User: The target is a glyoxalase from Arenibacter: MDTLKVKGVLETALYVSNLQVSIDFYKAIFNIDILIENQSFCALNIFNKQVLLLFQKGSASQGSSSSGGIIPPHDGFGNLHLAFCISEIDLFPWKEWLTKNKVEIESEYKWERGGTSLYFRDPDNHLLELATPGLWTIY

The starting design is an 84-residue minibinder: GESKEEIKKRMEKGADEYIKLLLKYAKDTKDKKFAKLLKKLKKNIRKKSVEENIKFHKKVIKESKNNTHKNVARFFLMYYEELQ

The two are predicted to dock like this:
């Protein structure tokens, strides 16, 4: 029974050891705009469709409060994974761009159903992926 | 790192495969202007100087109204600027 549905994933979060280093990395590699930035976190605009949050590790572990209410505590551990979709014709340019920026492509994986994924790391060793269409029915 | 000769060889090899994919894309999307651009770009790689190719791609970036055409030009511009 389908009475209530969300519209999608609005935001996702990564937890990072050095916020400014991570901000510099994501801006340089992905050329994306900052929506909000302070000492505790940065909100990145993923092409007007989603928000990527970068939190300084520990900054959200106590939660926060303001006139709007309480944001409960949250945190993350380990090497997390995030994938961005790209078009098929941009695969080769992305490979050259990552090489030019001294970002090692750890794996180039060809999916049986179609599509290719490029895997590499951010400064905290979170696993990043650029994926062309094929594996999933949605991109 | 990489010498200018190594960059040139790497790019020439990759460019042939990339242009083949782009020509298929231009055919599938019926983008005749892109097909003409790609054929000229393919010829220029081996027949025009580094400086002439830089000028060509900067002009495409400045004048084209199509983001795909611009992005392809930006990619090749990056390559040629390494050869300066």
């Amino acid at each position: 029974m389908d009475t209530l549905k969300v519209k999608g994933v609005l935001e996702t979060a990564l937890y990072v050891s050095n916020l400014q280093v991570s901000i510099d990395f994501y801006k340089a590699i992905f050329n994306i705009d900052i929506l909000i930035e302070n000492q505790s976190f940065c909100a990145l605009n993923i092409f007007n469709k989603q928000v990527l949050l970068l939190f300084q590790k520990g900054s959200a572990s106590q939660g926060s409060s303001s006139s709007g209410g309480i944001i409960p505590p949250h945190d993350g551990f380990g090497n997390l994974h995030l994938a961005f979709c790209i078009s098929e014709i941009d695969l080769f340019p992305w490979k050259e761009w990552l090489t030019k920026n001294k970002v090692e492509i750890e794996s180039e994986y060809k999916w049986e159903r179609g599509g290719t994924s490029l895997y590499f790391r951010d400064p905290d060793n979170h696993l990043l992926e650029l994926a062309t269409p094929g594996l999933w029915t949605i991109y | 790192g990489e010498s200018k000769e190594e960059i040139k060889k790497r790019m020439e090899k990759g460019a042939d495969e990339y242009i083949k994919l782009l020509l298929k894309y231009a055919k599938d999307t019926k983008d005749k202007k892109f097909a003409k651009l790609l054929k000229k770009l393919k010829k220029n790689i081996r027949k025009k100087s580094v400086e002439e190719n830089i000028k060509f791609h900067k002009k495409v970036i400045k004048e084209s109204k199509n983001n795909t055409h611009k992005n392809v030009a930006r990619f090749f511009l990056m390559y040629y600027e390494e050869l300066q």

How does it sit?

Expert: Two binder helices meet a helical patch of the target spanning Glu88 to Lys100. From helix 1, Leu21, Leu22 and Tyr25 gather around target Ile89, Tyr18 lies against Phe92 and Pro93, and Arg10 forms a salt bridge with Glu96. From helix 4, Phe75 covers target Phe92, Pro93 and Glu96, while Met78 reaches Trp97 and Lys100. All structures and binding outcomes here are computed, not measured.

User: What does Tyr18→Trp/Tyr25→Ile/Thr68→Asp do to the binder?

Expert: Predicted affinity is about the same. Trp18 keeps tyrosine's packing and its hydrogen bond to the backbone of target Ile89. Ile25 only grazes Ile89, and Asp68 loses threonine's faint contact with it.

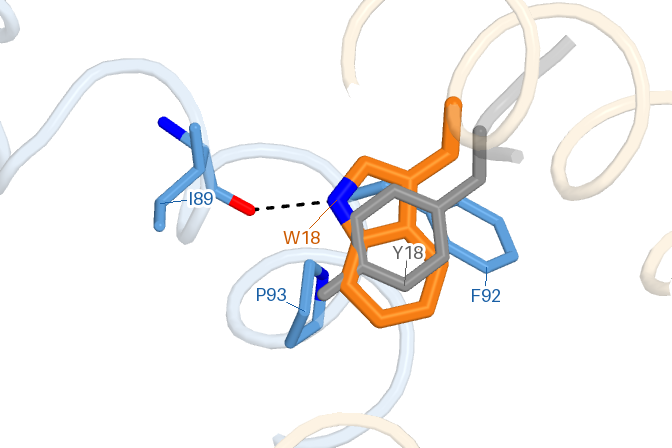
Tyr18→Trp beside target Ile89, Phe92 and Pro93, with the old side chain gray, the new one orange and target residues blue. The close-ups each come from a single predicted structure, whose polar contacts are dashed; the text goes by what most predictions agree on, which may be fewer bonds.

User: And Thr68→Ile alone?

Expert: The calculation disfavors it. Thr68 only brushes target Ile89, and the variant has no reliable placement, so contacts don't explain the loss.

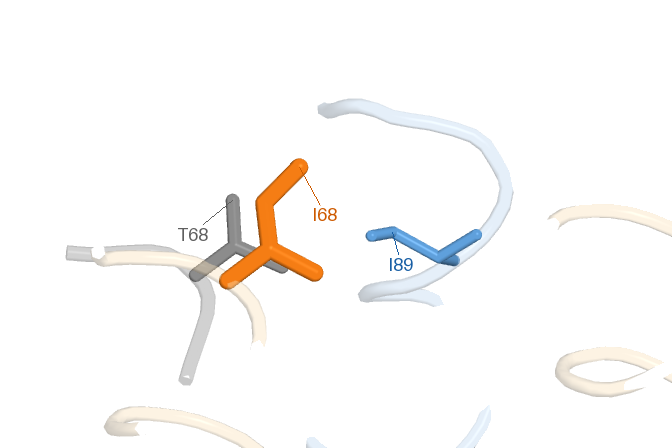
Thr68→Ile near target Ile89.

User: What about Arg10→Gln/Leu21→Ser/Phe75→Tyr?

Expert: This is predicted to be harmful, and the binding mode becomes uncertain. It removes the charge facing target Glu96, shrinks the side chain against Glu88 and Ile89, and adds a hydroxyl near Phe92 and Pro93. Any of these could contribute.

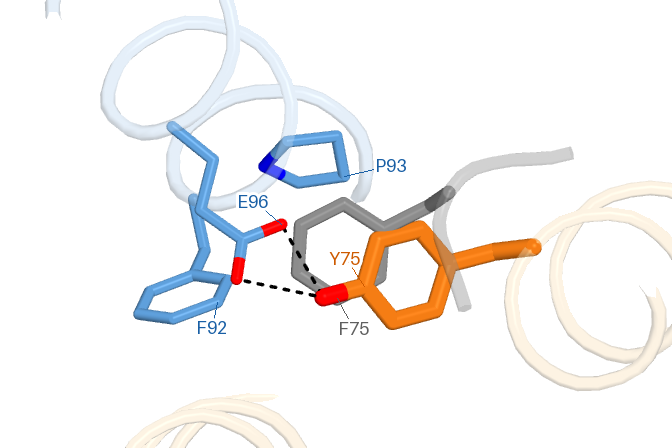
Phe75→Tyr with target Phe92, Pro93 and Glu96.

User: How does Tyr18→Trp fare by itself?

Expert: It is expected to enhance affinity, and becomes the best design so far. Both residues hydrogen-bond to target Ile89's backbone, but the larger indole may cover Phe92 and Pro93 better. Its two earlier companion mutations apparently offset that benefit.

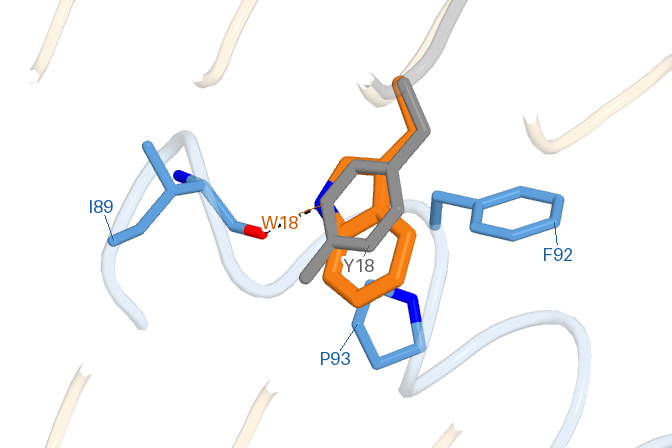
Tyr18→Trp against target Ile89, Phe92 and Pro93.

User: From there, what about Trp18→Phe/Tyr25→Gly/Phe75→Trp?

Expert: Predicted affinity is far lower, with no dependable model of the complex. Phe18 cannot donate the hydrogen bond to target Ile89, Gly25 removes a ring from that residue and may loosen the helix, and Trp75 adds bulk near Pro93. Their effects can't be separated.

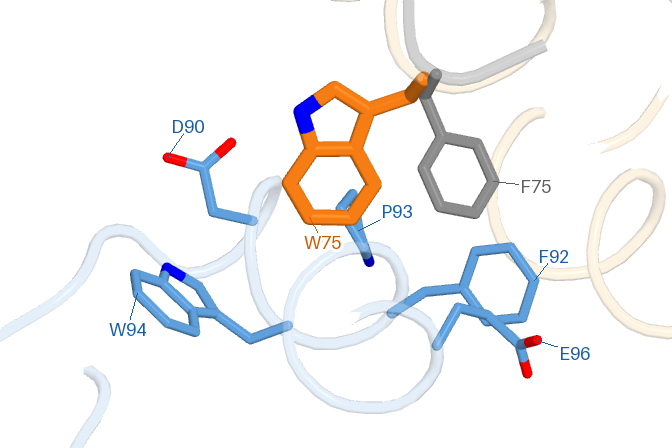
Phe75→Trp, overlaid on the earlier design's pose, with target Asp90, Phe92, Pro93, Trp94 and Glu96.

User: What happens with Gly14→Phe?

Expert: It is disfavored. Where glycine hardly reached target Phe92, the ring meets Phe92, Pro93 and Glu96. Binder Glu17 also gains contact with Phe92, but binder Phe75 loses it, suggesting competition for an already occupied surface.

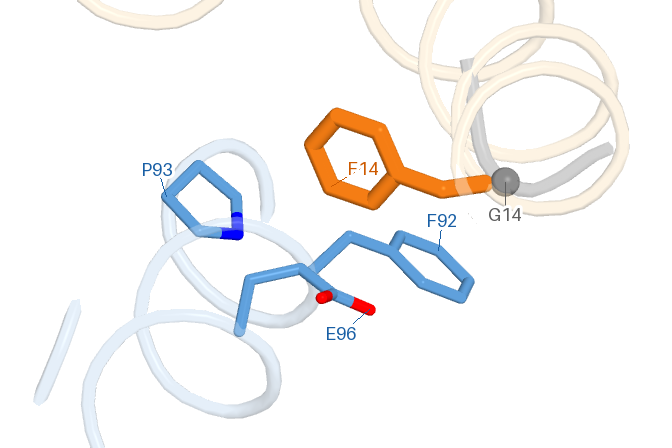
Gly14→Phe beside target Phe92, Pro93 and Glu96.

User: And Ala15→Lys/Leu22→Trp/Tyr79→Leu?

Expert: This variant is expected to reduce affinity. Trp22 spreads from target Ile89 onto Phe92 and Pro93 and takes over the backbone hydrogen bond, while binder Trp18 loses both that bond and Pro93. Lys15 finds no lasting partner, and Leu79 gives up tyrosine's hydrogen bond to target Glu96. New contacts, including a hydrogen bond from binder Asn71 to target Asp90, apparently don't compensate.

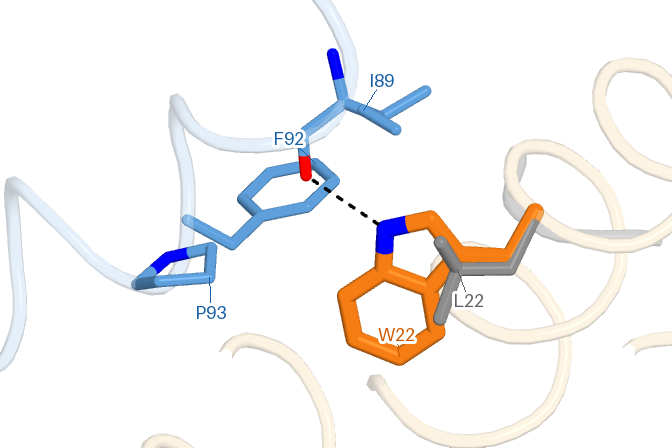
Leu22→Trp with target Ile89, Phe92 and Pro93.

User: What does Met11→Phe/Leu21→Val do?

Expert: The calculation favors it, and both mutations are carried forward with Trp18. Met11 had no stable contact, whereas Phe11 rests on target Phe92 and Glu96. Val21 keeps leucine's contacts with target Glu88 and Ile89. The added aromatic packing is a plausible reason, though neither mutation is tested alone.

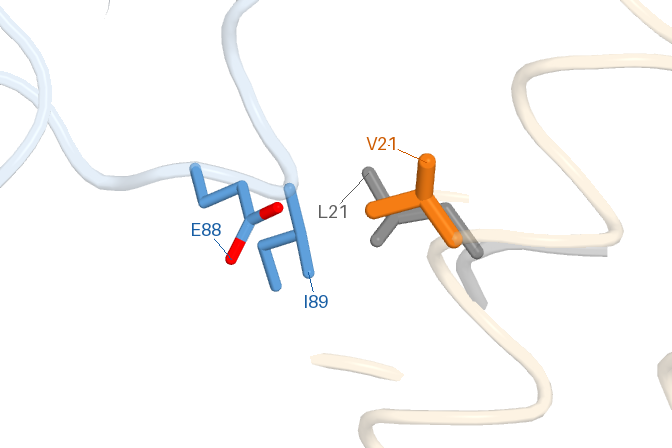
Leu21→Val beside target Glu88 and Ile89.

User: How about Phe11→Leu/Ala15→Ile/Phe75→Ser?

Expert: It is predicted to be very harmful. Ile15 gains packing against target Phe92, but Leu11 merely skims Glu96 and Ser75 retains only Pro93. Removing both rings probably leaves the middle of the patch poorly covered.

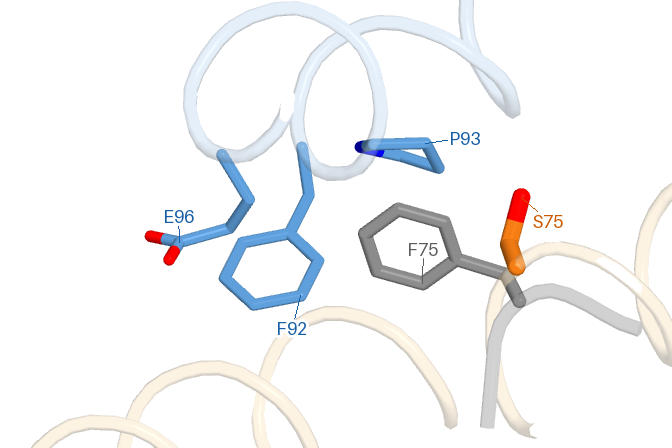
Phe75→Ser with target Phe92, Pro93 and Glu96.

User: And Phe75→Tyr on its own?

Expert: Predicted affinity is lower. Tyr75 holds target Pro93 but loses Phe92 and Glu96, and binder Phe11 also loses Glu96. The hydroxyl may be hard to accommodate, shifting the ring.

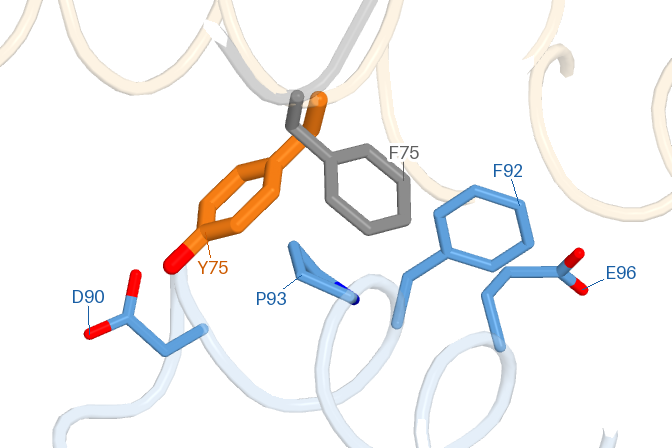
Phe75→Tyr near target Asp90, Phe92, Pro93 and Glu96.

User: What about Phe75→Trp?

Expert: That is disfavored too. The indole keeps target Pro93 and reaches Trp97, but leaves Phe92 and Glu96, and binder Phe11 again parts from Glu96. Anything larger than phenylalanine seems to fit poorly here.

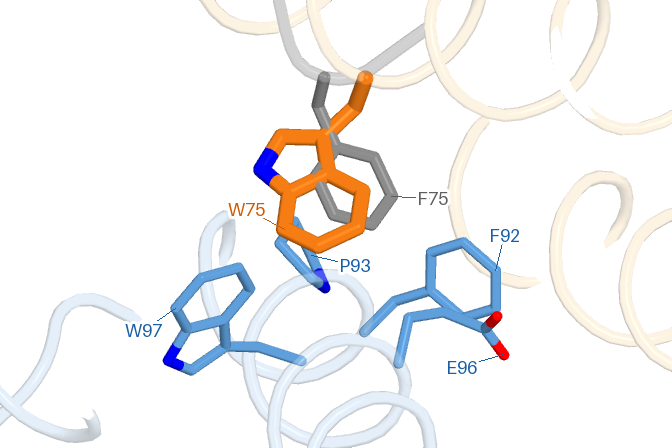
Phe75→Trp among target Phe92, Pro93, Glu96 and Trp97.

User: What comes of Phe11→Lys/Tyr25→Arg/Glu82→Asn?

Expert: It is expected to reduce affinity sharply, and the binder can't be placed with confidence. Flexible, charged side chains replace the rings on target Phe92 and Ile89, probably a poor match for those nonpolar residues. Binder Glu82 had only a marginal contact with target Lys100.

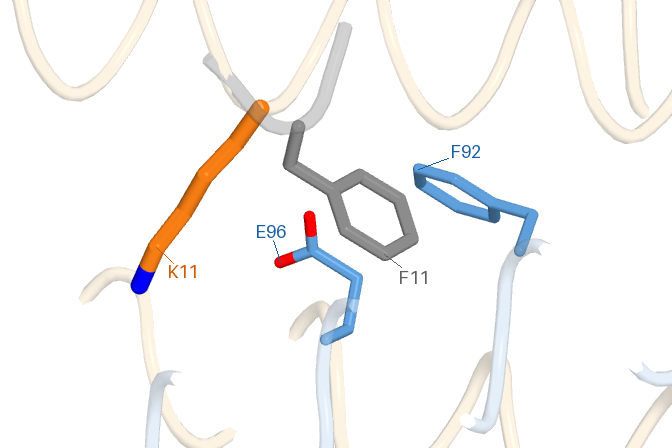
Phe11→Lys, overlaid on the earlier design's pose, with target Phe92 and Glu96.

User: And Val21→His?

Expert: The calculation strongly disfavors it. Valine sits against target Glu88 and Ile89, while histidine just brushes Glu88. A polar ring seems less suited to Ile89 than aliphatic valine or leucine.

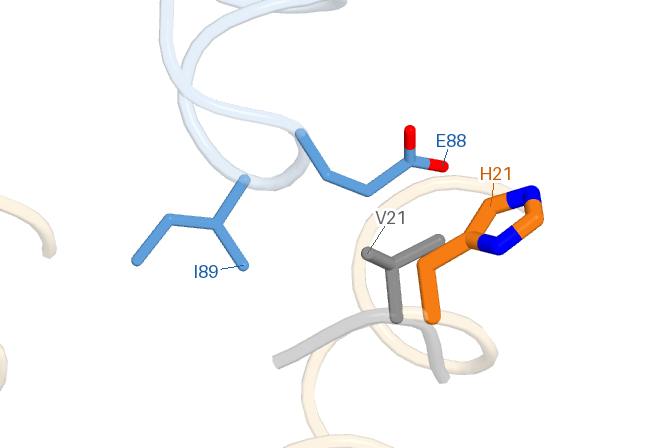
Val21→His beside target Glu88 and Ile89.

User: How does Ala15→Leu/Phe75→Leu/Leu83→Ile fare?

Expert: Predicted affinity is higher, making this the best design so far. Leu75 keeps target Phe92 and Pro93 and releases Glu96, which binder Met78 now contacts. Leu15, like alanine, only grazes Phe92, and position 83 stays off the interface. Leucine preserves the Phe92 contact that serine, tyrosine and tryptophan lost at position 75, but the gain belongs to the three mutations together.

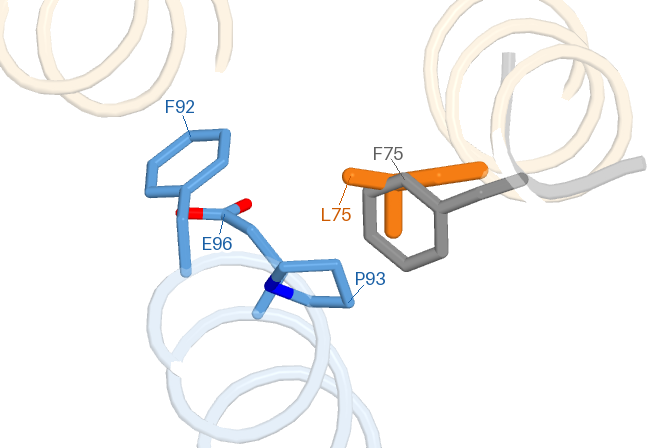
Phe75→Leu with target Phe92, Pro93 and Glu96.

User: What about Lys13→Glu/Val50→Ile/Met78→Glu?

Expert: It is predicted to be harmless, with no real gain, and isn't kept. Glu78 trades methionine's packing against target Glu96, Trp97 and Lys100 for a salt bridge to Lys100, perhaps an even exchange. Binder positions 13 and 50 have no persistent target contact before or after.

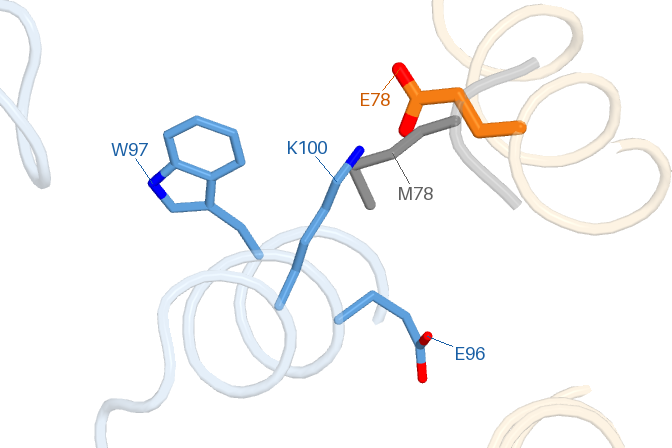
Met78→Glu near target Glu96, Trp97 and Lys100.

User: And Arg10→Lys?

Expert: Predicted affinity is much lower. Arginine forms the salt bridge with target Glu96 and leans on Thr99, and lysine maintains neither. The charge is unchanged, so arginine's longer reach and broad hydrogen-bonding group probably matter.

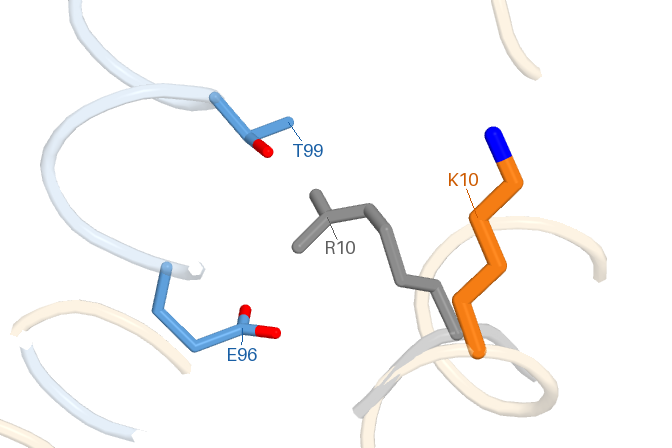
Arg10→Lys with target Glu96 and Thr99.

User: What does Trp18→Tyr do in this design?

Expert: It leaves predicted affinity about level, so Trp18 stays. Tyr18 still covers target Phe92 and Pro93, though without the hydrogen bond to Ile89. Tryptophan's earlier advantage seems to depend on the surrounding residues.

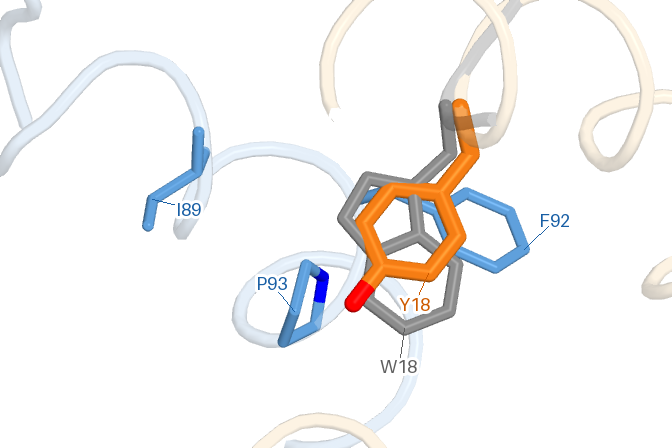
Trp18→Tyr beside target Ile89, Phe92 and Pro93.

User: Which design is best overall?

Expert: It is the one carrying Met11→Phe/Ala15→Leu/Tyr18→Trp/Leu21→Val/Phe75→Leu/Leu83→Ile: GESKEEIKKRFEKGLDEWIKVLLKYAKDTKDKKFAKLLKKLKKNIRKKSVEENIKFHKKVIKESKNNTHKNVARLFLMYYEEIQ

The calculation favors it far above the start, and its interface is confidently predicted.

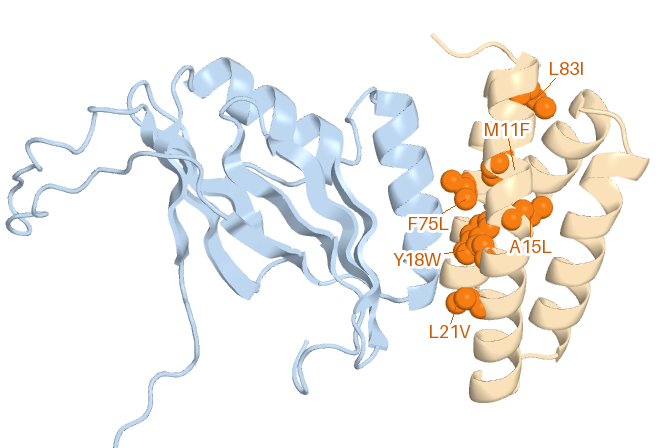
The final complex, with the target pale blue, the binder pale orange and side chains that differ from the start as orange spheres.

User: So what does this target want from a binder?

Expert: The predictions favor well-fitted nonpolar cover over target Ile89, Phe92 and Pro93, together with binder Arg10 pairing with target Glu96. On binder helix 1, that means phenylalanine at 11, tryptophan or, in the final setting, tyrosine at 18, and an aliphatic residue at 21, with Leu22 and Tyr25 completing the cluster around Ile89. On helix 4, they favor leucine or phenylalanine at 75, while 78 accepts methionine's packing or glutamate's salt bridge to target Lys100.

They disfavor lysine at 10, histidine at 21, isoleucine at 68, and tyrosine or tryptophan at 75. Variants that strip several interface rings fare especially badly, and added bulk, such as phenylalanine at 14, is best avoided where it displaces existing contacts.